# Side-chain swaps in a minibinder against a cupin domain

A tryptophan, the only one in the target's sequence, sits in a loop at the site examined here, between a histidine and an aspartate. The target is a cupin type-2 domain-containing protein from Pseudomonadota, possibly one domain of a longer chain, and the binder is a helical miniprotein of 79 residues. Every structure and binding effect described here is predicted by computation, not measured.

Target: MRSINISEKLALFSSHWDPHVVSDYNDNDVMVVKFKGEYPFHKHETTDDFFYVLEGEMIMDIEGKPSQVVKAGELFVVPKGVVHRPRAETEVKVLLIEPKGEPNSGDSDREPAPKPRI

Starting binder: MREDLREELRRLVESFIRRHPDSPYVDVIEMFYLSYARSGFASPAVLEGFISYAEVVIKHTKDEELKRDVEEIRRVLLQ

Here is the predicted structure of the unmutated complex.
Amino acid sequence: MRSINISEKLALFSSHWDPHVVSDYNDNDVMVVKFKGEYPFHKHETTDDFFYVLEGEMIMDIEGKPSQVVKAGELFVVPKGVVHRPRAETEVKVLLIEPKGEPNSGDSDREPAPKPRI
Amino acid sequence: MREDLREELRRLVESFIRRHPDSPYVDVIEMFYLSYARSGFASPAVLEGFISYAEVVIKHTKDEELKRDVEEIRRVLLQ
Repeated sequence: MRSINISEKLALFSSHWDPHVVSDYNDNDVMVVKFKGEYPFHKHETTDDFFYVLEGEMIMDIEGKPSQVVKAGELFVVPKGVVHRPRAETEVKVLLIEPKGEPNSGDSDREPAPKPRI
Repeated sequence: MREDLREELRRLVESFIRRHPDSPYVDVIEMFYLSYARSGFASPAVLEGFISYAEVVIKHTKDEELKRDVEEIRRVLLQ
């Protein structure tokens, strides 16, 4: 096994809202994602939502609470059941960790979309 | 967004959901549509996210009918 260079992985794609799995960690996917603009409000009833900002700046809107600015080098964990919406005014690059099989929409009976592995 | 485009978008999204009820992409497409509609079809940030996600679906799906349906949604969003 060897270390994973996150910057090299990020260079492999340009699409937004398109998480790419870079490693397994126990029963979780470790992923990287790029985005700009605004995702819909959603929640995950049974799992926390983990965001570590690699580059740029993310704004986390939280239902009923002040928005949080998450800068490069910072992380933010949205507790399970909390309605939230990530957004960015300029492109942000984020590392995600989430349990395998979790739908991107949050609370759903549908199988999750396949995620590309790089 | 012009009223005729709003109606066309609504029709396309409703048709997409009806035609692909088990698709893993339905939830996020619907959530983007509802967010955009809630903004009065006016939020640039929601629109940008919606277009970007439509492009992700088109890139990854192997279902040609689903791909064509999402391409039509994207076409309207780009108007």

In the starting model, the binder's helix 2 and the loop before it lie against the target's Tyr39, Pro40 and His42 and a loop region running from Asn104 to Ala113. The binder's helix 3 passes the target's Lys36 to Glu38 and reaches Ser15, Asp18 and Pro116. All swaps are made in the binder, and each mutant is compared with the parent sequence, the best design up to that point.

## p.Val26Glu

The swap p.Val26Glu, in helix 2, gives a predicted loss. Valine rests against the target's Arg110, and glutamate keeps that contact while adding a salt bridge. Binder Ser23 also gains a backbone hydrogen bond to Arg110.

Elsewhere, binder Asp27 loses its hydrogen bond to target Ser108, binder Glu48 its salt bridge to target Lys36, and binder Lys59 its hydrogen bond to target Ser15. Asp27 already pairs with Arg110, so a second acid may add too little to repay these losses. Val26 stays.

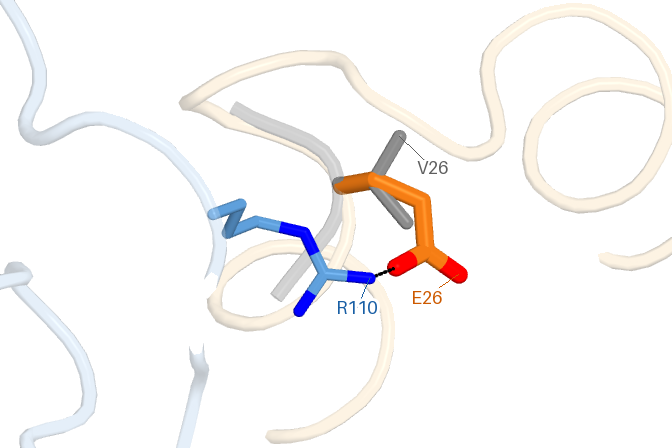
The p.Val26Glu swap beside target Arg110, with the old side chain gray, the new one orange and target residues blue. Here and below, any dashes link polar atoms that lie close in one sampled model; the text follows the consensus of the predictions, so the two can differ.

## p.Gly49Ala

In helix 3, p.Gly49Ala is predicted to stabilize the complex. Glycine only grazes the target's Trp17 and Glu38, whereas the alanine methyl group settles against Trp17, Gly37 and Glu38. Binder Ser23 gains a backbone hydrogen bond to target Arg110, and binder Lys59 loses its bond to target Ser15.

The methyl probably fills a small gap between two target loops, and alanine also generally favors a helix more than glycine does. Ala49 enters the parent sequence.

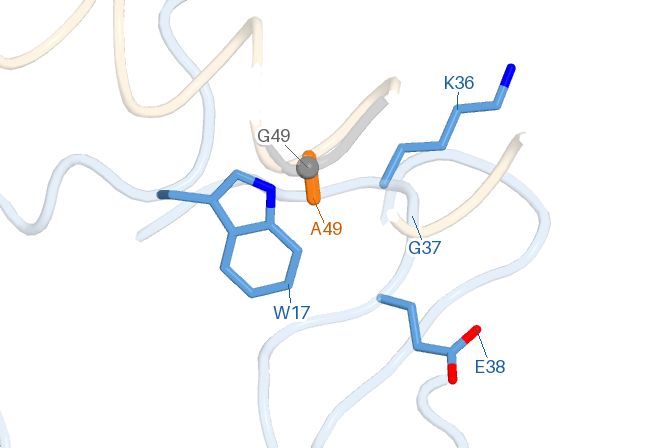
The p.Gly49Ala swap with target Trp17, Lys36, Gly37 and Glu38.

## p.Val56Lys

A large predicted loss follows p.Val56Lys, further along helix 3. Valine lies against the target's Asp18, but the mutant cannot be placed on the target reliably. Although lysine looks like a natural partner for aspartate, its long, charged side chain may not fit where the compact valine sits. The swap is dropped.

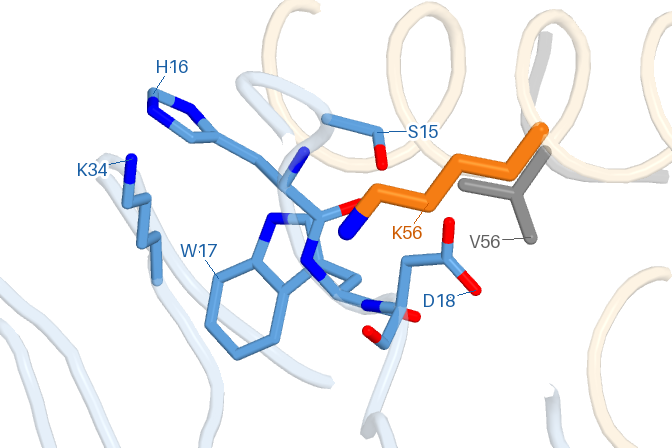
The p.Val56Lys mutant laid onto the parent's pose, with target Ser15, His16, Trp17, Asp18 and Lys34.

## p.Pro21Lys, p.Tyr53Asn and p.Lys59Arg

Together, p.Pro21Lys, p.Tyr53Asn and p.Lys59Arg are predicted to be severely damaging. The binder adopts a different pose. In its loop, Pro21 makes a backbone hydrogen bond to target Arg110, while Lys21 finds no lasting partner.

In helix 3, position 53 trades a faint contact with target Trp17 for a hydrogen bond to the backbone of target Lys43. Position 59 moves its salt bridge from target Asp18 to target Glu63. These new bonds belong to a less favorable arrangement, and no single swap can be blamed for the shift. None is kept.

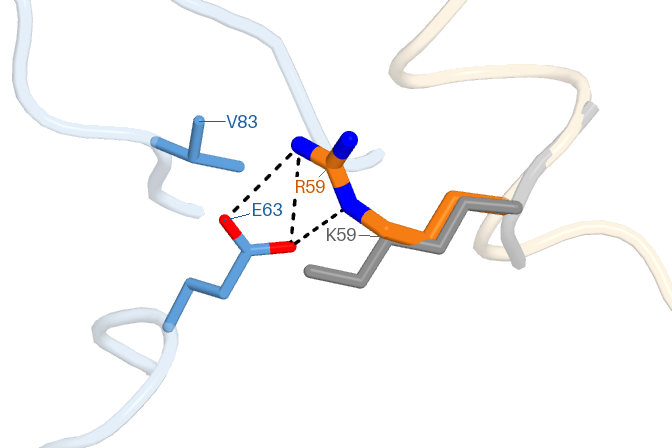
The p.Lys59Arg swap near target Glu63 and Val83, with the old binder laid onto the new pose.

## p.Pro21Tyr, p.Met31Ala and p.His60Tyr

The combination of p.Pro21Tyr, p.Met31Ala and p.His60Tyr is predicted to destabilize the complex greatly. No dependable binding geometry emerges.

In the parent sequence, Pro21 bonds through its backbone to target Arg110, and Met31 in helix 2 spans target Pro40, His42 and Ser105. His60 in helix 3 hydrogen-bonds to target Asp18 and touches Pro116. Alanine lacks methionine's reach and tyrosine is bulkier than either residue it replaces, but these possible causes cannot be separated. The parent sequence stands.

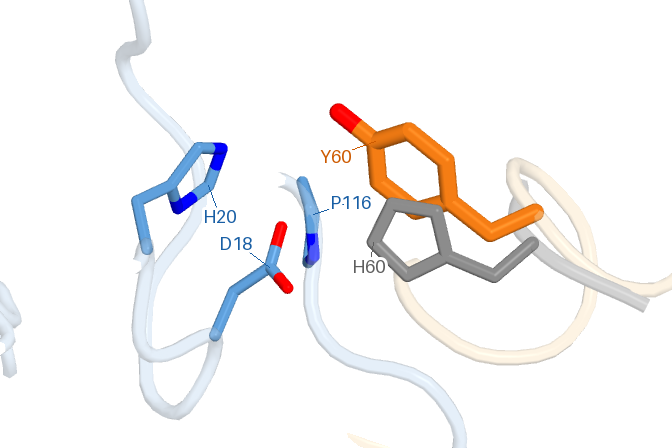
The p.His60Tyr swap with target Asp18, His20 and Pro116, the mutant laid onto the parent's pose.

## p.Ser52Thr

With p.Ser52Thr, in helix 3, the predicted loss is large. Serine just brushes the target's His16 and Trp17, and with threonine the binder's placement becomes uncertain. Such light contacts do not explain the size of the effect. The added methyl may crowd the target loop, or the branched side chain may sit poorly in the helix. Ser52 is retained.

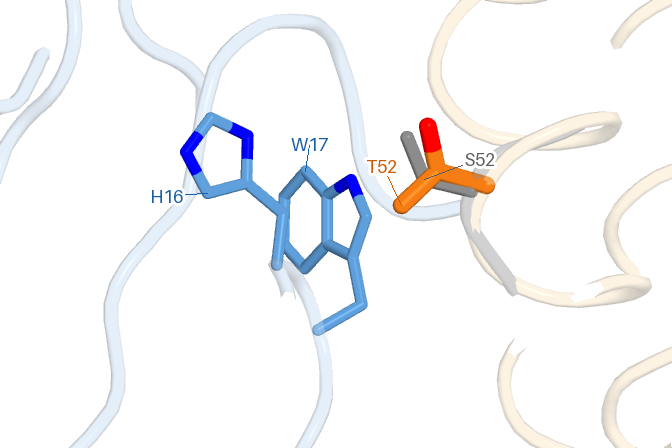
The p.Ser52Thr swap next to target His16 and Trp17.

## p.Asp27Glu, p.Val46Asn and p.Tyr53Ser

The mutant carrying p.Asp27Glu, p.Val46Asn and p.Tyr53Ser shows a steep predicted loss. Its position on the target is unresolved.

Asp27, in helix 2, normally hydrogen-bonds to target Ser105 and Ser108 and forms a salt bridge with Arg110. Glutamate preserves the charge but carries it one carbon further out, which could upset that network. The helix 3 swaps also remove a valine resting on target Glu38 and a tyrosine skimming target Trp17, so the cause remains open. All three are discarded.

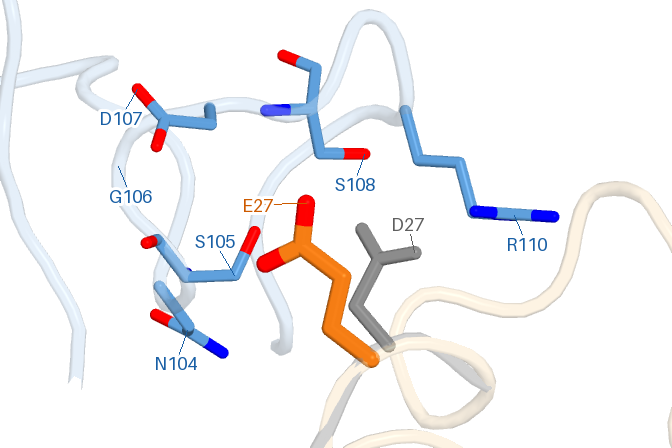
The p.Asp27Glu swap with the target's Asn104 to Ser108 stretch and Arg110, the mutant laid onto the parent's pose.

## p.Val28Phe

On its own, p.Val28Phe in helix 2 is predicted to be highly damaging. Valine touches the target's Tyr39, and phenylalanine extends that contact to Pro40 and Asn104. The broader contact does not account for the loss. One possibility is that the ring is too large to sit between the helix and these loops without strain. Val28 remains.

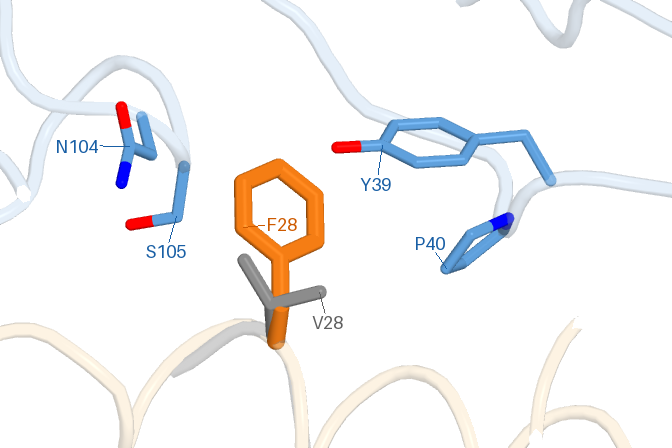
The p.Val28Phe swap among target Tyr39, Pro40, Asn104 and Ser105.

## p.Tyr25Trp, p.Pro44Ala and p.His60Arg

As a set, p.Tyr25Trp, p.Pro44Ala and p.His60Arg are predicted to be advantageous. In helix 2, Tyr25 covers target Ala113, and the wider tryptophan ring reaches Pro114 as well. Position 44, in helix 3, has no persistent target contact as either proline or alanine.

At position 60, arginine replaces histidine's hydrogen bond to target Asp18 with a salt bridge, adds a hydrogen bond to target His20, and still lies against Pro116. More ring surface against a proline and a positive charge beside an aspartate are both plausible contributors, though neither is tested alone. All three swaps join the parent sequence.

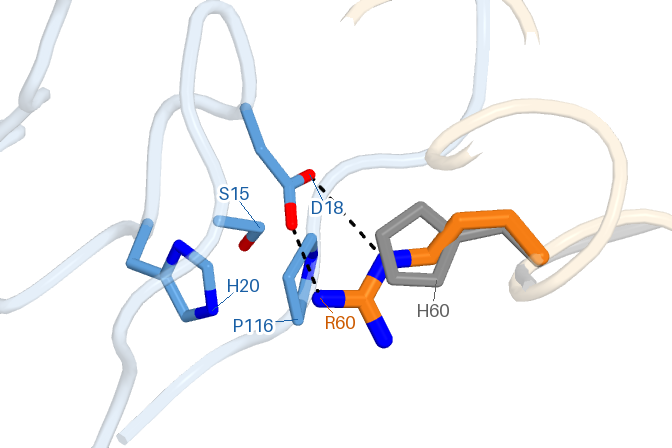
The p.His60Arg swap with target Ser15, Asp18, His20 and Pro116.

## p.Phe32Ile, p.Glu48Asp and p.Tyr53Trp

Combining p.Phe32Ile, p.Glu48Asp and p.Tyr53Trp brings a major predicted loss. The modelled complex is too uncertain to yield new contacts.

In the parent sequence, Phe32 of helix 2 lies against target Tyr39 and Pro40, a surface that isoleucine may cover less well. In helix 3, Glu48 pairs with target Lys36, which the shorter aspartate might not reach. Tryptophan adds bulk where Tyr53 only skirts target Trp17. Any of these could matter, and none is carried forward.

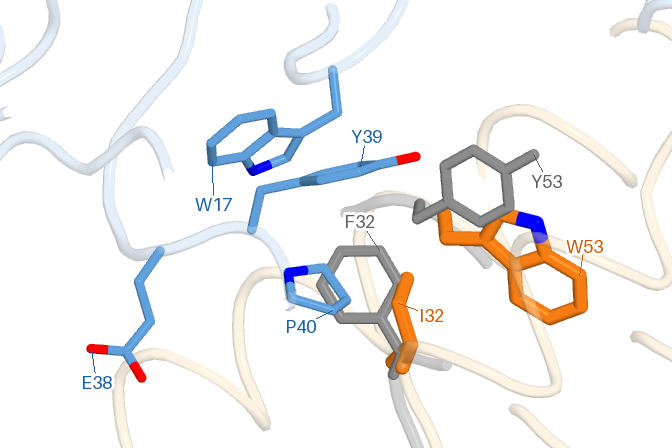
The p.Phe32Ile and p.Tyr53Trp swaps with target Trp17, Glu38, Tyr39 and Pro40.

## p.Pro24Ile, p.Ala49Gly and p.Arg60Gln

The swaps p.Pro24Ile, p.Ala49Gly and p.Arg60Gln are predicted to destabilize the complex sharply. The mutant has no trustworthy docked position.

It gives up the loop proline that meets target Ala113, the methyl against target Trp17, Gly37 and Glu38, and the charge that pairs with target Asp18. Removing the methyl reverses an earlier predicted gain. Yet the starting binder docks with Gly49, so the other swaps probably contribute. The parent sequence is unchanged.

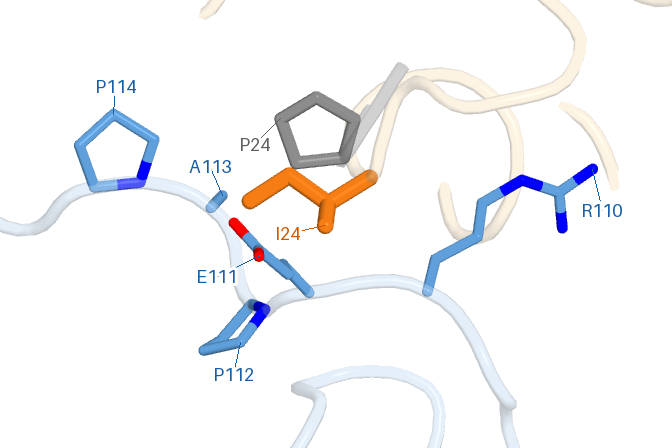
The p.Pro24Ile swap beside the target's Arg110 to Pro114 stretch, the mutant laid onto the parent's pose.

## p.Pro21Ile, p.Asp22Pro and p.Val46Arg

A predicted loss accompanies p.Pro21Ile, p.Asp22Pro and p.Val46Arg. In the binder's loop, Ile21 touches target Arg110 but lacks the backbone hydrogen bond of Pro21. Position 22 stays at the fringe of Arg110.

In helix 3, Arg46 keeps valine's contact with target Glu38 and adds a salt bridge, but it also approaches the like-charged target Arg85. Meanwhile binder Val26, Asp27 and Val28 lose their packing against target Arg110, Ser105 and Tyr39, respectively. Repulsion and a loosened helix 2 may outweigh the new ion pair. The swaps are set aside.

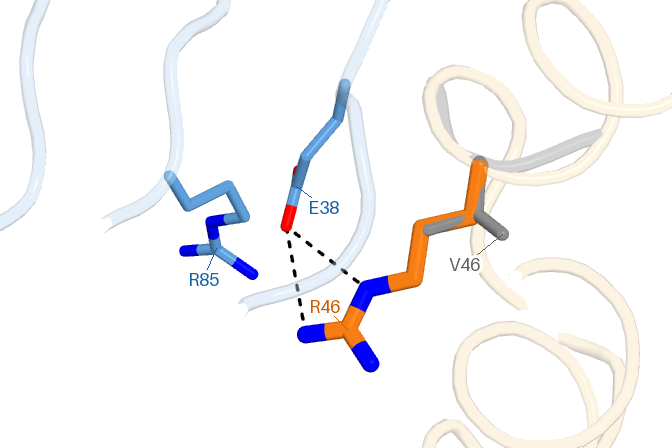
The p.Val46Arg swap with target Glu38 and Arg85.

## p.Pro24Tyr, p.Val26Ile and p.Asp27Leu

The mutant with p.Pro24Tyr, p.Val26Ile and p.Asp27Leu suffers a large predicted loss. Tyr24 keeps the loop's contact with target Ala113 and adds a backbone-to-backbone hydrogen bond with target Glu111. Binder Ala45 also gains contact with target Glu38.

Ile26 and Leu27, however, hardly reach target Arg110. Leucine cannot reproduce aspartate's salt bridge or its hydrogen bonds to target Ser105 and Ser108. Losing that polar network is the likeliest cause, although it is not isolated. None of these swaps is adopted.

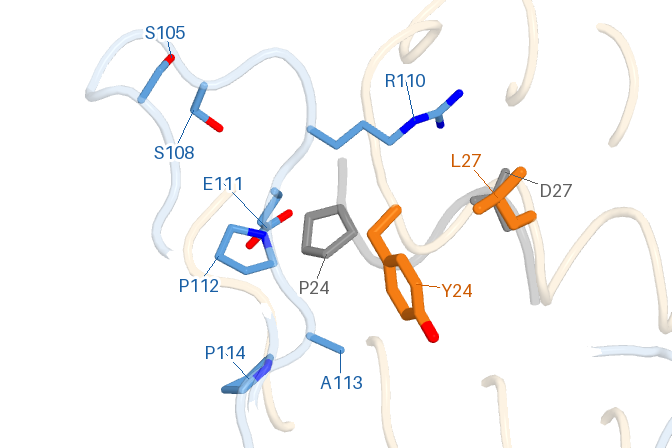
The p.Pro24Tyr and p.Asp27Leu swaps with target Ser105, Ser108 and Arg110 to Pro114.

## p.Lys59Arg

Taken alone, p.Lys59Arg is predicted to be tolerated, with essentially no change. In the current parent sequence, Lys59 of helix 3 makes only glancing contact with target Ser15 and Asp18. Arginine hydrogen-bonds to the first and forms a salt bridge with the second.

Binder Arg60 already engages Asp18, which may leave little to gain. The result also suggests that this swap did not by itself drive the earlier change of pose, though the parent sequence differs. Lys59 stays.

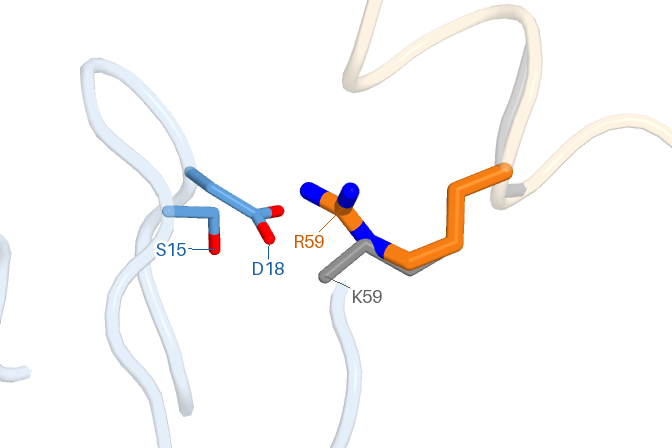
The p.Lys59Arg swap with target Ser15 and Asp18.

## p.Val56Asn

The predicted effect of p.Val56Asn is about neutral. Asparagine keeps valine's contact with target Asp18 and adds hydrogen bonds to the backbone of target His16 and Trp17. Binder Arg60 loses its bond to target His20, perhaps offsetting them.

Since asparagine is accommodated where lysine is not, length or charge seems to matter more here than polarity. Val56 is kept.

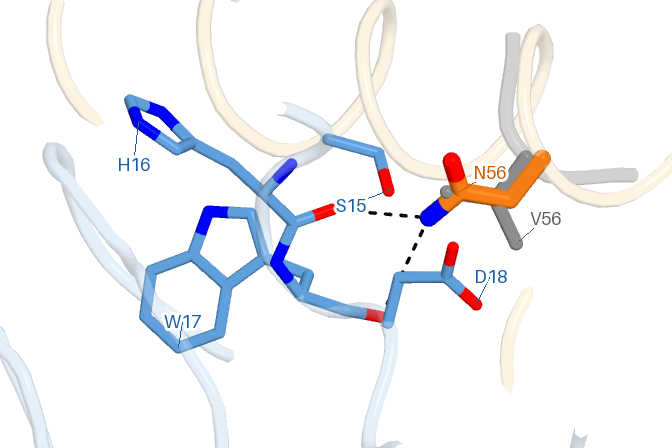
The p.Val56Asn swap with target Ser15, His16, Trp17 and Asp18.

## p.Met31Val, p.Phe32Leu and p.Lys59Tyr

Jointly, p.Met31Val, p.Phe32Leu and p.Lys59Tyr are predicted to be very damaging. Both smaller helix 2 residues still touch target Pro40, but position 31 loses His42 and Ser105, and position 32 loses Tyr39. Tyr59 gives up lysine's marginal contacts with target Ser15 and Asp18.

Binder Ala45 gains contact with target Glu38, while binder Asp27 loses both its hydrogen bond and its packing with target Ser105. Thinner coverage around Pro40 may thus weaken the neighboring polar network too. The mutant is not taken further.

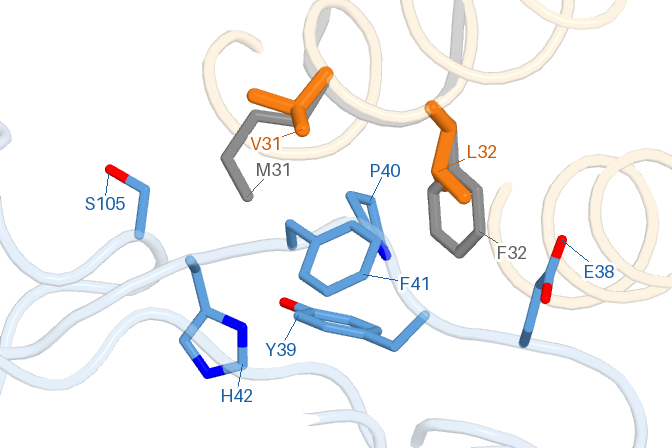
The p.Met31Val and p.Phe32Leu swaps with the target's Glu38 to His42 stretch and Ser105.

## p.Ser23Ala

In the binder's loop, p.Ser23Ala is predicted to destabilize the complex. Serine and alanine both make only slight contact with target Arg110, and binder Pro24 gains a contact with target Pro112. The contacts do not explain this result, though the serine hydroxyl may help shape the binder's own loop. Ser23 is retained.

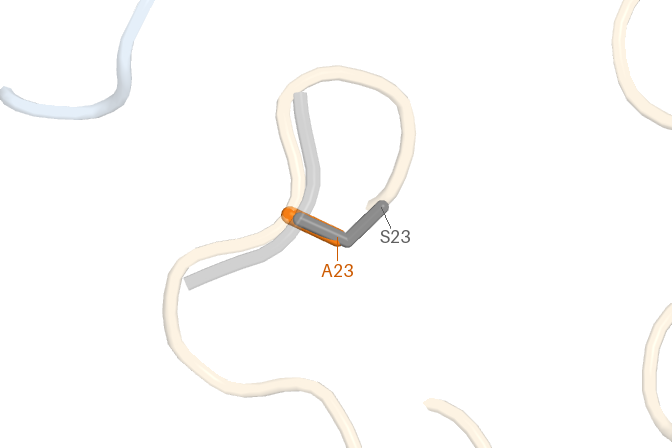
The p.Ser23Ala swap, with no target residue near enough to be drawn.

## The resulting binder

The best design carries p.Tyr25Trp, p.Pro44Ala, p.Gly49Ala and p.His60Arg. It shows a large predicted gain over the starting binder, and its interface is modelled with confidence.

Final binder: MREDLREELRRLVESFIRRHPDSPWVDVIEMFYLSYARSGFASAAVLEAFISYAEVVIKRTKDEELKRDVEEIRRVLLQ

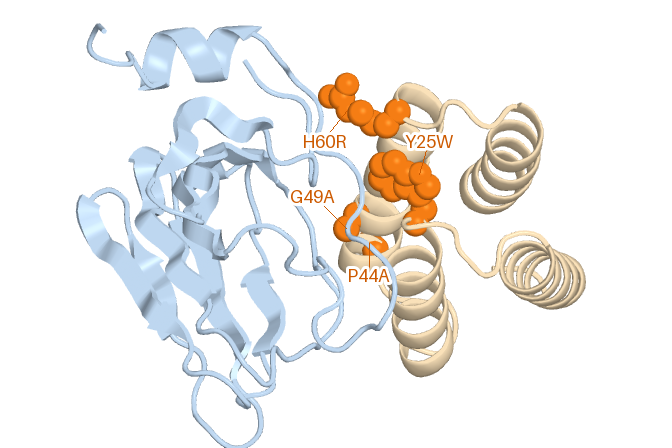
The whole final complex, with the target pale blue, the binder pale orange and the side chains that differ from the start as orange spheres.

## What this target asks of a binder

Around helix 2, the predictions favor a short acid at binder position 27 to link target Ser105, Ser108 and Arg110, flanked by valines at 26 and 28. They favor long or aromatic nonpolar residues, Met31 and Phe32, over the target's Tyr39, Pro40 and His42, and a broad ring at 25 against Ala113 and Pro114. The binder's loop fares best with Pro21, Ser23 and Pro24 intact.

Along helix 3, they favor alanine at 49 beside target Trp17, serine at 52, and a compact, uncharged residue at 56. Binder Ala45 bonds to the backbone of target Glu38, Val46 rests on that same residue, and Glu48 pairs with target Lys36. Arginine at 60 suits target Asp18 and His20, while 59 accepts lysine or arginine. The evidence is most direct for positions 23, 26, 28, 49, 52, 56 and 59, since the other preferences rest on combined swaps or modelled contacts alone.

The predictions argue against extra bulk at 28 or 52, lysine at 56 and a second acid at 26. Less directly, they argue against shrinking 31 and 32 or placing a positive charge near target Arg85. Added salt bridges at 26, 46 and 59 come with no predicted gain, so a new bond is best judged together with what the rest of the interface loses.